Interviewer: How does a nanobody grip a surface where greasy side chains lie right beside charged ones? That is the problem at this site on a single-stranded DNA-binding protein from Nitrospirota.

The target sequence is: MLQVADLVSHPEQYNRQVVVVVGQVADLQTATNRRGKSFYGFLLKDTNGAVKVIGKGKTLVQNGENIVVEGKFSRLRRTGRAIIYNEIQARRILSLDRFSSELIG

The starting nanobody is: QVQLQESGGGLVEAGGSLRLSCLGSGLVGSLIIMGWFRQAPGKEREFVASILESGSYLNYADSVKGRFTISRDNAKNTVYLQMSSLKPEDTAVYYCAGAGFDRKPVWGQGTQVTVSS

Folding the sequences together gives this model.
């Protein structure tokens, strides 16, 4: 399990690998496309850095929530005219805050 | 399949100390977070402490902060709760719990802690 700082300090080491990273959610954005499919994006932050996280579907995370993200890390990804740096394509998310309050379900 | 088993409970005088252990068996690598909960008679189960598989992200309920310490030994698949400065209000059944990405929690059977005044 990695900290965000590990990724941002050594991005080539983790490039195109599945990583498991702990951090805090910031700048959560959600969208639904014309076909009704949901997407989300946020920053995963710690004291020393931030990485982008994107995913398909709906998510229950909230800004300020402490989570663990499993997903594929890309140091650099080209999308048409844009270059996205230090991004995780999320596969699974676990809420740490809900473990202490609501995870038991 | 993962199983959790608590040990170390018992009767202790107020101001005393106990160490609880939670031994994991089976697919313990599937657990990302582990922790302790407690339930006193007639009360709802409450959170006590939690720790990530990495040994980081220590979290404590306000009622135990500064008195209890959670730790883990991954070589032994064991999570510990060191309890000190025990009070009668700490009397409860203590449960070990864990969760992974599938979000189905795993619970131990519980161990009784009784703090006499």
């Amino acid at each position: 399990m990695l900290q965000v700082a590990d990724l941002v300090s050594h991005p080539e080491q983790y490039n195109r690998q599945v990583v498991v990273v702990v951090g805090q959610v910031a700048d959560l954005q959600t969208a639904t496309n014309r076909r009704g499919k949901s997407f989300y994006g946020f920053l995963l932050k710690d004291t020393n850095g931030a990485v982008k996280v994107i995913g398909k579907g709906k998510t229950l995370v909230q800004n300020g929530e402490n989570i663990v993200v499993e997903g594929k890390f890309s140091r650099l990804r080209r999308t048409g005219r844009a270059i996205i740096y230090n991004e995780i394509q999320a596969r699974r998310i676990l809420s740490l805050d809900r473990f202490s309050s609501e995870l038991i379900g | 399949q993962v199983q959790l088993q608590e040990s170390g409970g018992g009767l202790v005088e107020a101001g005393g100390s106990l160490r609880l252990s939670c031994l994991g068996s089976g697919l313990v690598g599937s657990l990302i977070i582990m922790g302790w909960f407690r339930q006193a008679p007639g009360k709802e189960r409450e959170f006590v402490a939690s720790i990530l598989e990495s040994g980081s992200y220590l979290n404590y309920a306000d009622s135990v902060k500064g008195r209890f310490t959670i730790s883990r030994d991954n070589a032994k698949n064991t999570v510990y709760l060191q309890m000190s400065s025990l009070k009668p209000e700490d009397t409860a059944v203590y449960y070990c719990a864990g969760a992974g990405f599938d979000r189905k929690p795993v619970w131990g059977q519980g161990t009784q802690v009784t703090v006499s005044s």

Designer: All structures and binding outcomes here come from computation, not measurement. Numbering runs sequentially along each chain, without an antibody scheme.

The target offers a strand surface, including V20, V68, E70, R92, I93 and L94, and a helical stretch from F99 to I104. The binder's F101, in CDR3, lies across the strands, with I32 from CDR1 nearby. Its I33, F37, S50 and A99 surround the target's F99, while CDR2 reaches the target's M1, N66 and L96.

Interviewer: Each step changes the binder, and is compared with the best design so far. True or false: I32M+I33W would cost some binding.

Designer: True, and the predicted loss is large. In CDR1, M32 gives up the target's V68 and L94 for M1. W33 reaches the target's S100 and L103 but leaves L96, and the binder's F37 and S50 lose the target's F99. The bulky ring may disturb the seating, though either change could be responsible.

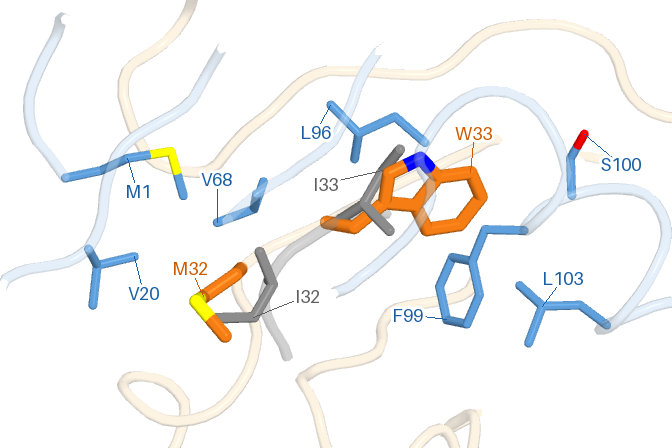
I32M+I33W near target M1, V68, L96 and F99, with old side chains gray, new ones orange and target residues blue. Here and below, any dashes link polar atoms that lie close in one sampled model; the discussion ignores those that don't recur across predictions.

Interviewer: Is the S50E+R103N version a better binder?

Designer: No, they are predicted to be on par. E50, in CDR2, still rests against the target's F99. In CDR3, N103 only grazes target residues I93 to S95, where arginine had no stable contact. A little packing is added elsewhere, but the binder's Y57 loses its hydrogen bond to N66. Neither change is kept.

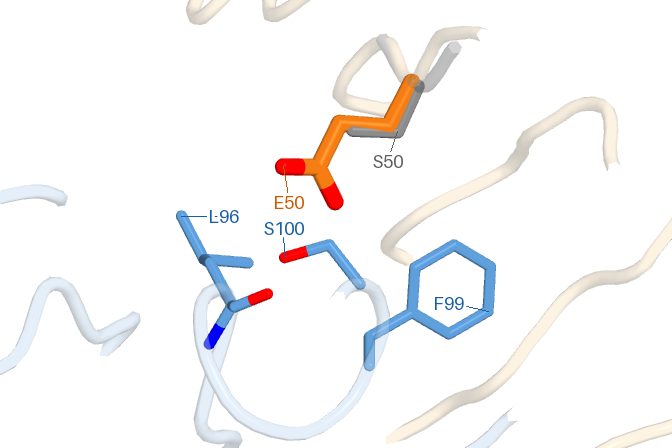
S50E beside target L96, F99 and S100.

Interviewer: Could G98F+F101Y give a tighter hold?

Designer: No, the modelled hold is far looser. Binder position 98 hardly meets the target's F99 either way, and Y101 covers the same strand residues as phenylalanine, so the contacts don't explain it. Burying a hydroxyl could be costly, as could replacing a flexible glycine in CDR3.

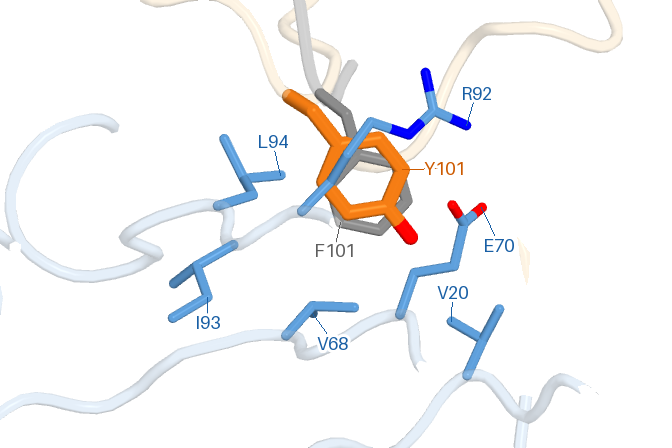
F101Y against target V68, E70, R92, I93 and L94.

Interviewer: Does binding survive M34T+R103H intact?

Designer: Yes, and it is predicted to improve. H103 hydrogen-bonds to the backbone of the target's I93 and leans on L94, while the binder's F101 also reaches V20. A compact ring that can both pack and hydrogen-bond plausibly suits this spot. Position 34, in CDR1, stays marginal, though its share isn't isolated. This becomes the best design so far.

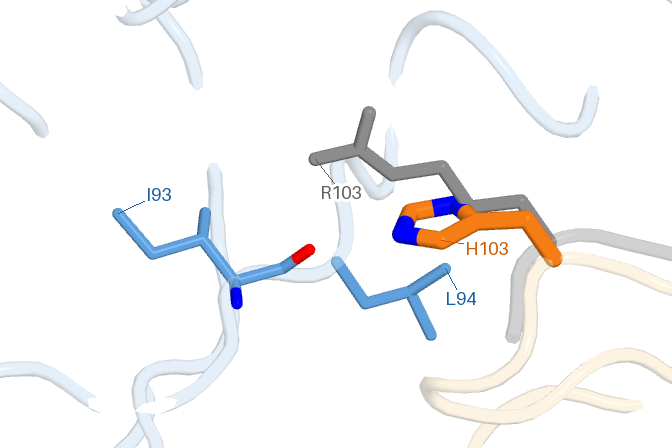
R103H next to target I93 and L94.

Interviewer: True or false: S54D+K104I would give up some binding.

Designer: False, it gains in the prediction. D54, in CDR2, sits against the target's M1 as serine did, and binder position 104, in CDR3, has no lasting contact before or after. The contacts leave the gain unexplained, although the binder does become less positively charged. Both changes carry forward.

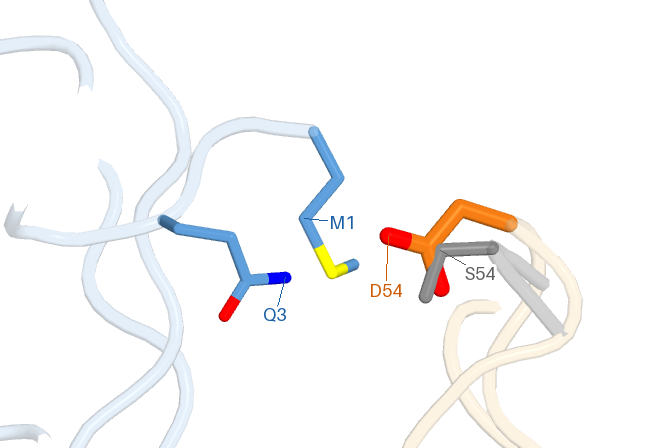
S54D near target M1 and Q3.

Interviewer: Does D54T+H103G make a better binder?

Designer: No, a poorer one is predicted. T54 keeps the target's M1, but glycine has no side chain to replace histidine's bond to I93 or its packing on L94. The binder's L52 also loses M1, and its R45 and W107 lose the target's I104. Removing the histidine is the likelier cause.

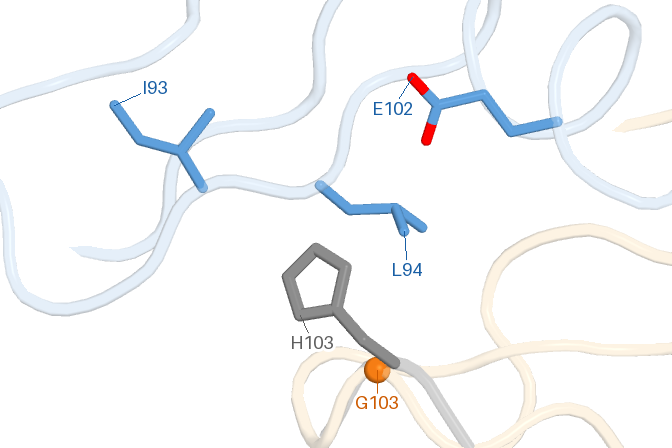
H103G near target I93, L94 and E102.

Interviewer: Might G35S+P105F tighten the hold?

Designer: No, it is expected to loosen greatly. F105, in CDR3, adds the target's F99 to proline's contact with L103, and the binder's D102 gains a salt bridge to R92. But the binder's F47 and S50 come away from the helix. Position 35, in CDR1, only skims it either way. Added bulk or the loss of proline's rigidity may upset the fit.

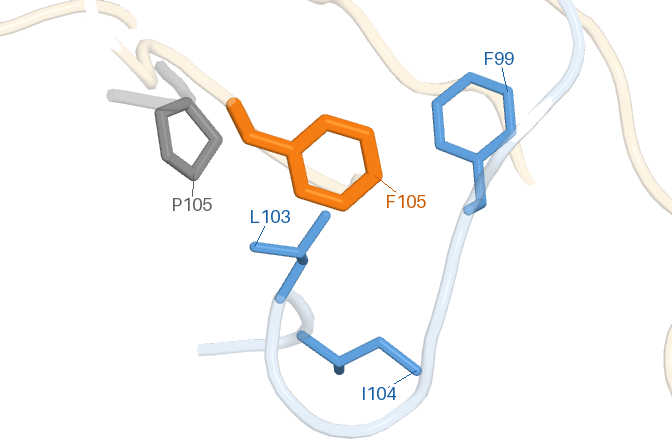
P105F beside target F99, L103 and I104.

Interviewer: Does binding come through G100K+F101L intact?

Designer: No, predicted binding weakens. Binder position 100 only brushes the target's L94, before and after. L101 keeps E70 and R92 but loses V20, V68, I93 and L94. Leucine is hydrophobic too, but it seems unable to span the patch that a flat ring covers.

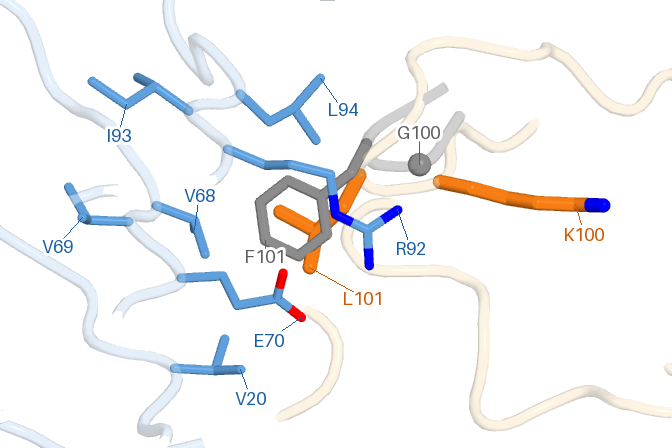
G100K+F101L by target V20, V68, E70, R92 and L94.

Interviewer: True or false: D54N+F101R would cost binding.

Designer: True, the computed drop is large. R101 forms a salt bridge with the target's E70 and stays against R92, yet abandons the same hydrophobic residues that leucine did. N54 slackens against the target's M1, and some packing on L96 and the helix goes. The charge pair apparently cannot repay those losses.

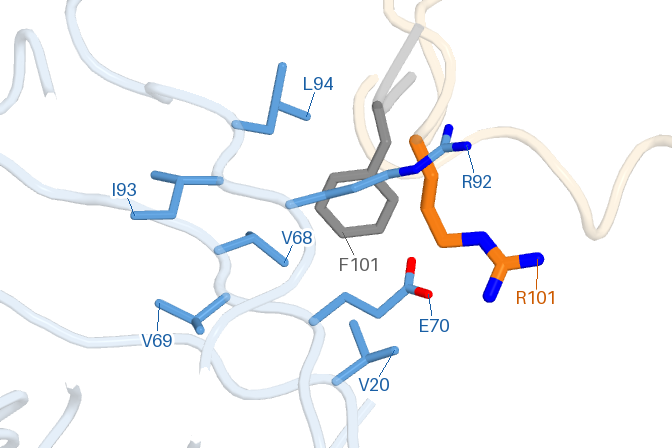
F101R facing target V20, V68, E70, R92 and L94.

Interviewer: Would I32D+H103R be the better binder?

Designer: No, it is predicted to be far poorer. D32 loses the target's V68 and puts a charge against greasy L94, which is probably unfavorable. R103 trades the I93 backbone bond and L94 packing for a salt bridge to the target's E102. Contacts with the target's M1 and I104 also slip.

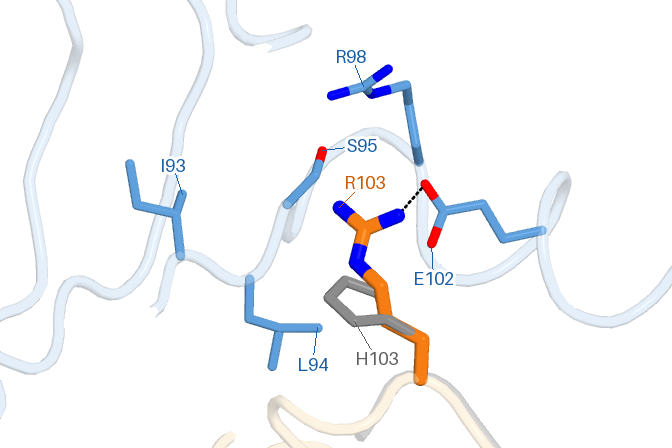
H103R near target I93, L94 and E102.

Interviewer: Could L52A+A99L strengthen the grip?

Designer: Yes, the modelled grip is tighter. In CDR3, A99 met only the target's F99, whereas leucine also reaches L94, E102 and L103. It seems to fill a space between strand and helix. In CDR2, A52 gives up most of leucine's contact with the target's M1, V22 and L96, so position 99 is the more plausible source of the gain. The pair joins the best design so far.

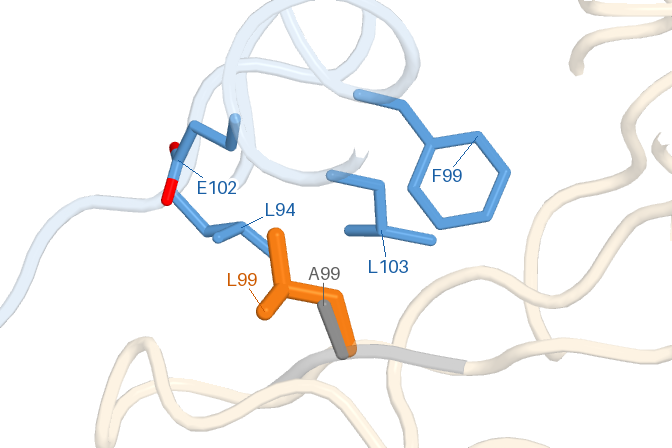
A99L among target L94, F99, E102 and L103.

Interviewer: Is binding preserved with Y57F+L99F?

Designer: No, it weakens in the prediction. F57, in CDR2, keeps the target's N66 and L96 and adds V22. The phenylalanine at binder position 99 meets the same residues as leucine, but the binder's H103 loses its packing on L94. The ring may nudge that histidine aside, though the missing hydroxyl at 57 could also matter.

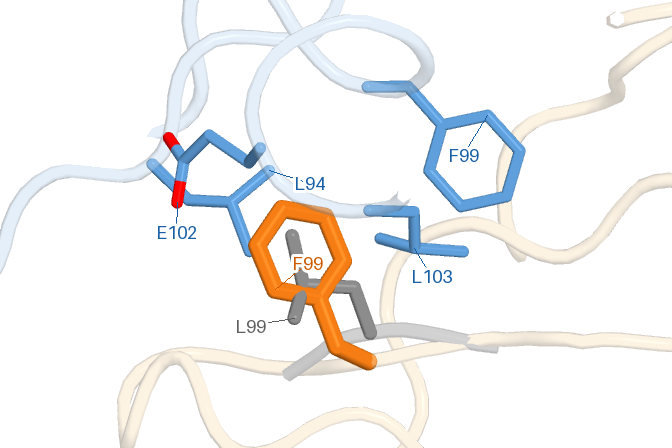
Binder L99F among target L94, F99, E102 and L103.

Interviewer: True or false: A97L+F101Y would sacrifice binding.

Designer: True, by a wide predicted margin. The variant has no reliable docking position, so its contacts can't be read. The binder's A97, at the base of CDR3, had only grazed the target's F99 and L103. Both variants with Y101 fare badly, which casts suspicion on tyrosine, but each has a second change.

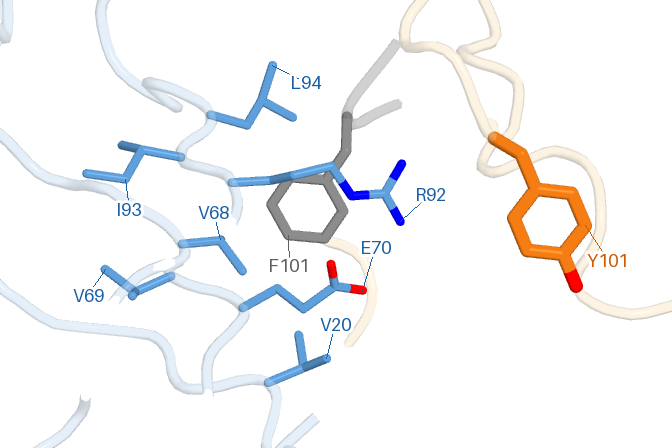
F101Y laid onto the earlier design's pose, by target V68, E70, R92 and L94.

Interviewer: Is T34W+Y57T an improvement as a binder?

Designer: No, predicted binding is about level. T57 still meets the target's N66 and L96, and the binder's A52 settles against L96. Even tryptophan at 34 scarcely reaches the target's F99. Position 57 appears not to need a ring, but the changes aren't adopted.

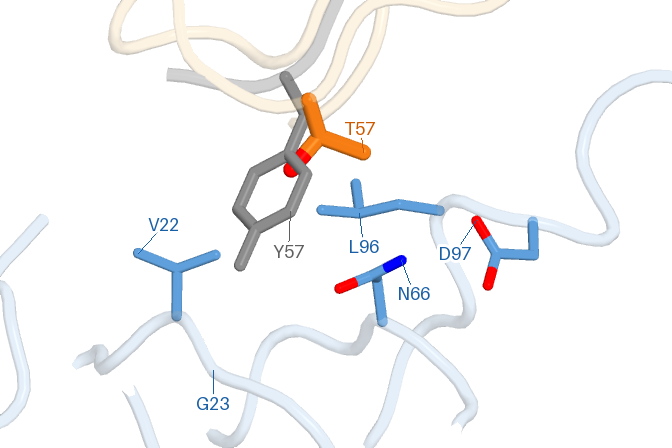
Y57T near target V22, N66 and L96.

Interviewer: Could I32V+I33L make the hold firmer?

Designer: No, the computed hold stays similar. V32 keeps the target's V68 and L94, while L33 keeps L96 and F99 and adds L94. Both remain branched and hydrophobic, which is probably what these surfaces need. The isoleucines stay.

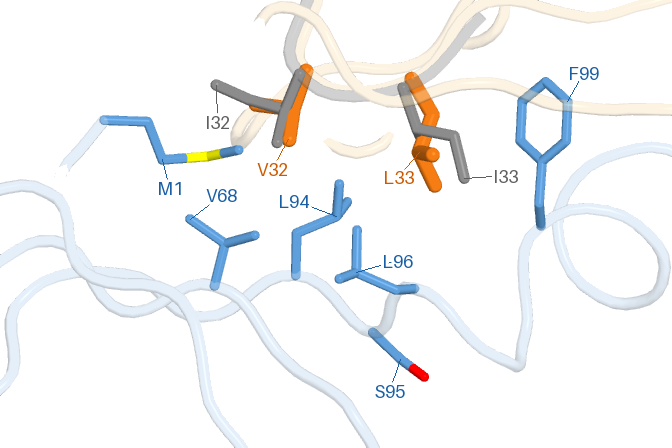
I32V+I33L against target V68, L94, L96 and F99.

Interviewer: Does binding survive E53V+L99W?

Designer: Yes, it is predicted to be about unchanged. V53, in CDR2, meets the target's M1 as glutamate did. W99 keeps the helix but loses L94, and the binder's H103 loses hydrogen bonds to the target's I93 and E102. The binder's Y57 gains D97, while W107 loses the target's I104. The contacts don't explain the even result, but it argues against a simple size limit at 99. The pair is left out.

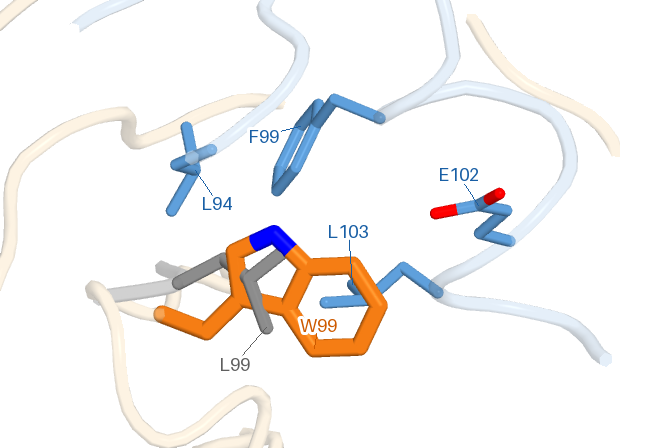
L99W beside target L94, F99, E102 and L103.

Interviewer: True or false: I33V+Y57Q would lose some binding.

Designer: False, modelled binding is retained, without a gain. V33 holds on to the target's L96 and F99. Q57 keeps L96 and exchanges N66 for V22, again suggesting a tolerant position. Neither is carried forward.

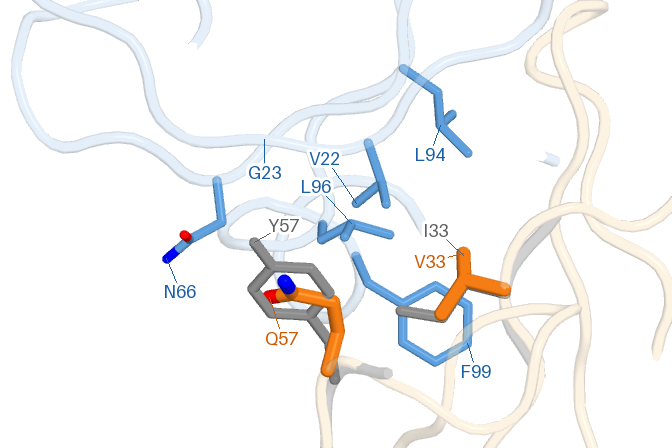
I33V+Y57Q near target V22, N66, L96 and F99.

Interviewer: Which design comes out best overall?

Designer: The one with M34T+L52A+S54D+A99L+R103H+K104I. It is predicted to bind far better than the start, with a confidently modelled interface in which D54 also hydrogen-bonds to the target's Q3.

Its sequence is: QVQLQESGGGLVEAGGSLRLSCLGSGLVGSLIITGWFRQAPGKEREFVASIAEDGSYLNYADSVKGRFTISRDNAKNTVYLQMSSLKPEDTAVYYCAGLGFDHIPVWGQGTQVTVSS

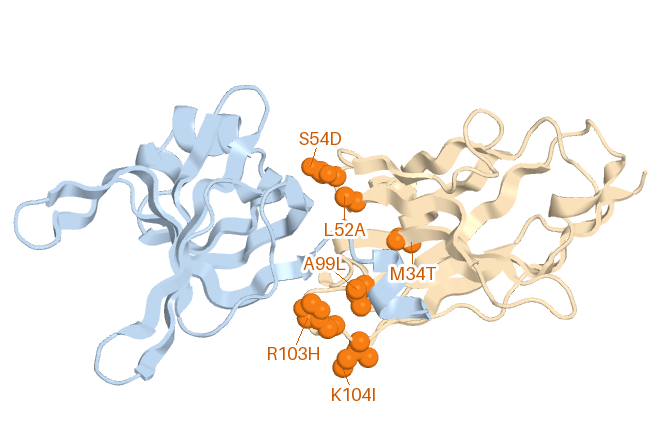
The final complex, with target pale blue, binder pale orange and side chains that differ from the start as orange spheres.

Interviewer: So what does this target want from a binder?

Designer: The predictions favor broad hydrophobic coverage with well-placed hydrogen bonds. They favor phenylalanine at binder position 101, across the target's strands, and leucine at 99, between L94 and the helix. At 103 they favor histidine, which bonds to the I93 backbone and E102 while packing on L94.

Modest branched hydrophobic residues suit binder positions 32 and 33, while F37, F47, P105 and W107 enclose the target's helix. Positions 34, 53 and 57 appear more forgiving.

The predictions disfavor replacing F101, putting a charge at 32, and adding large rings at 33 or 105, although every change came paired with another. They also warn against trading hydrophobic packing for a salt bridge: each variant that gains one here loses packing elsewhere and is predicted to bind far worse.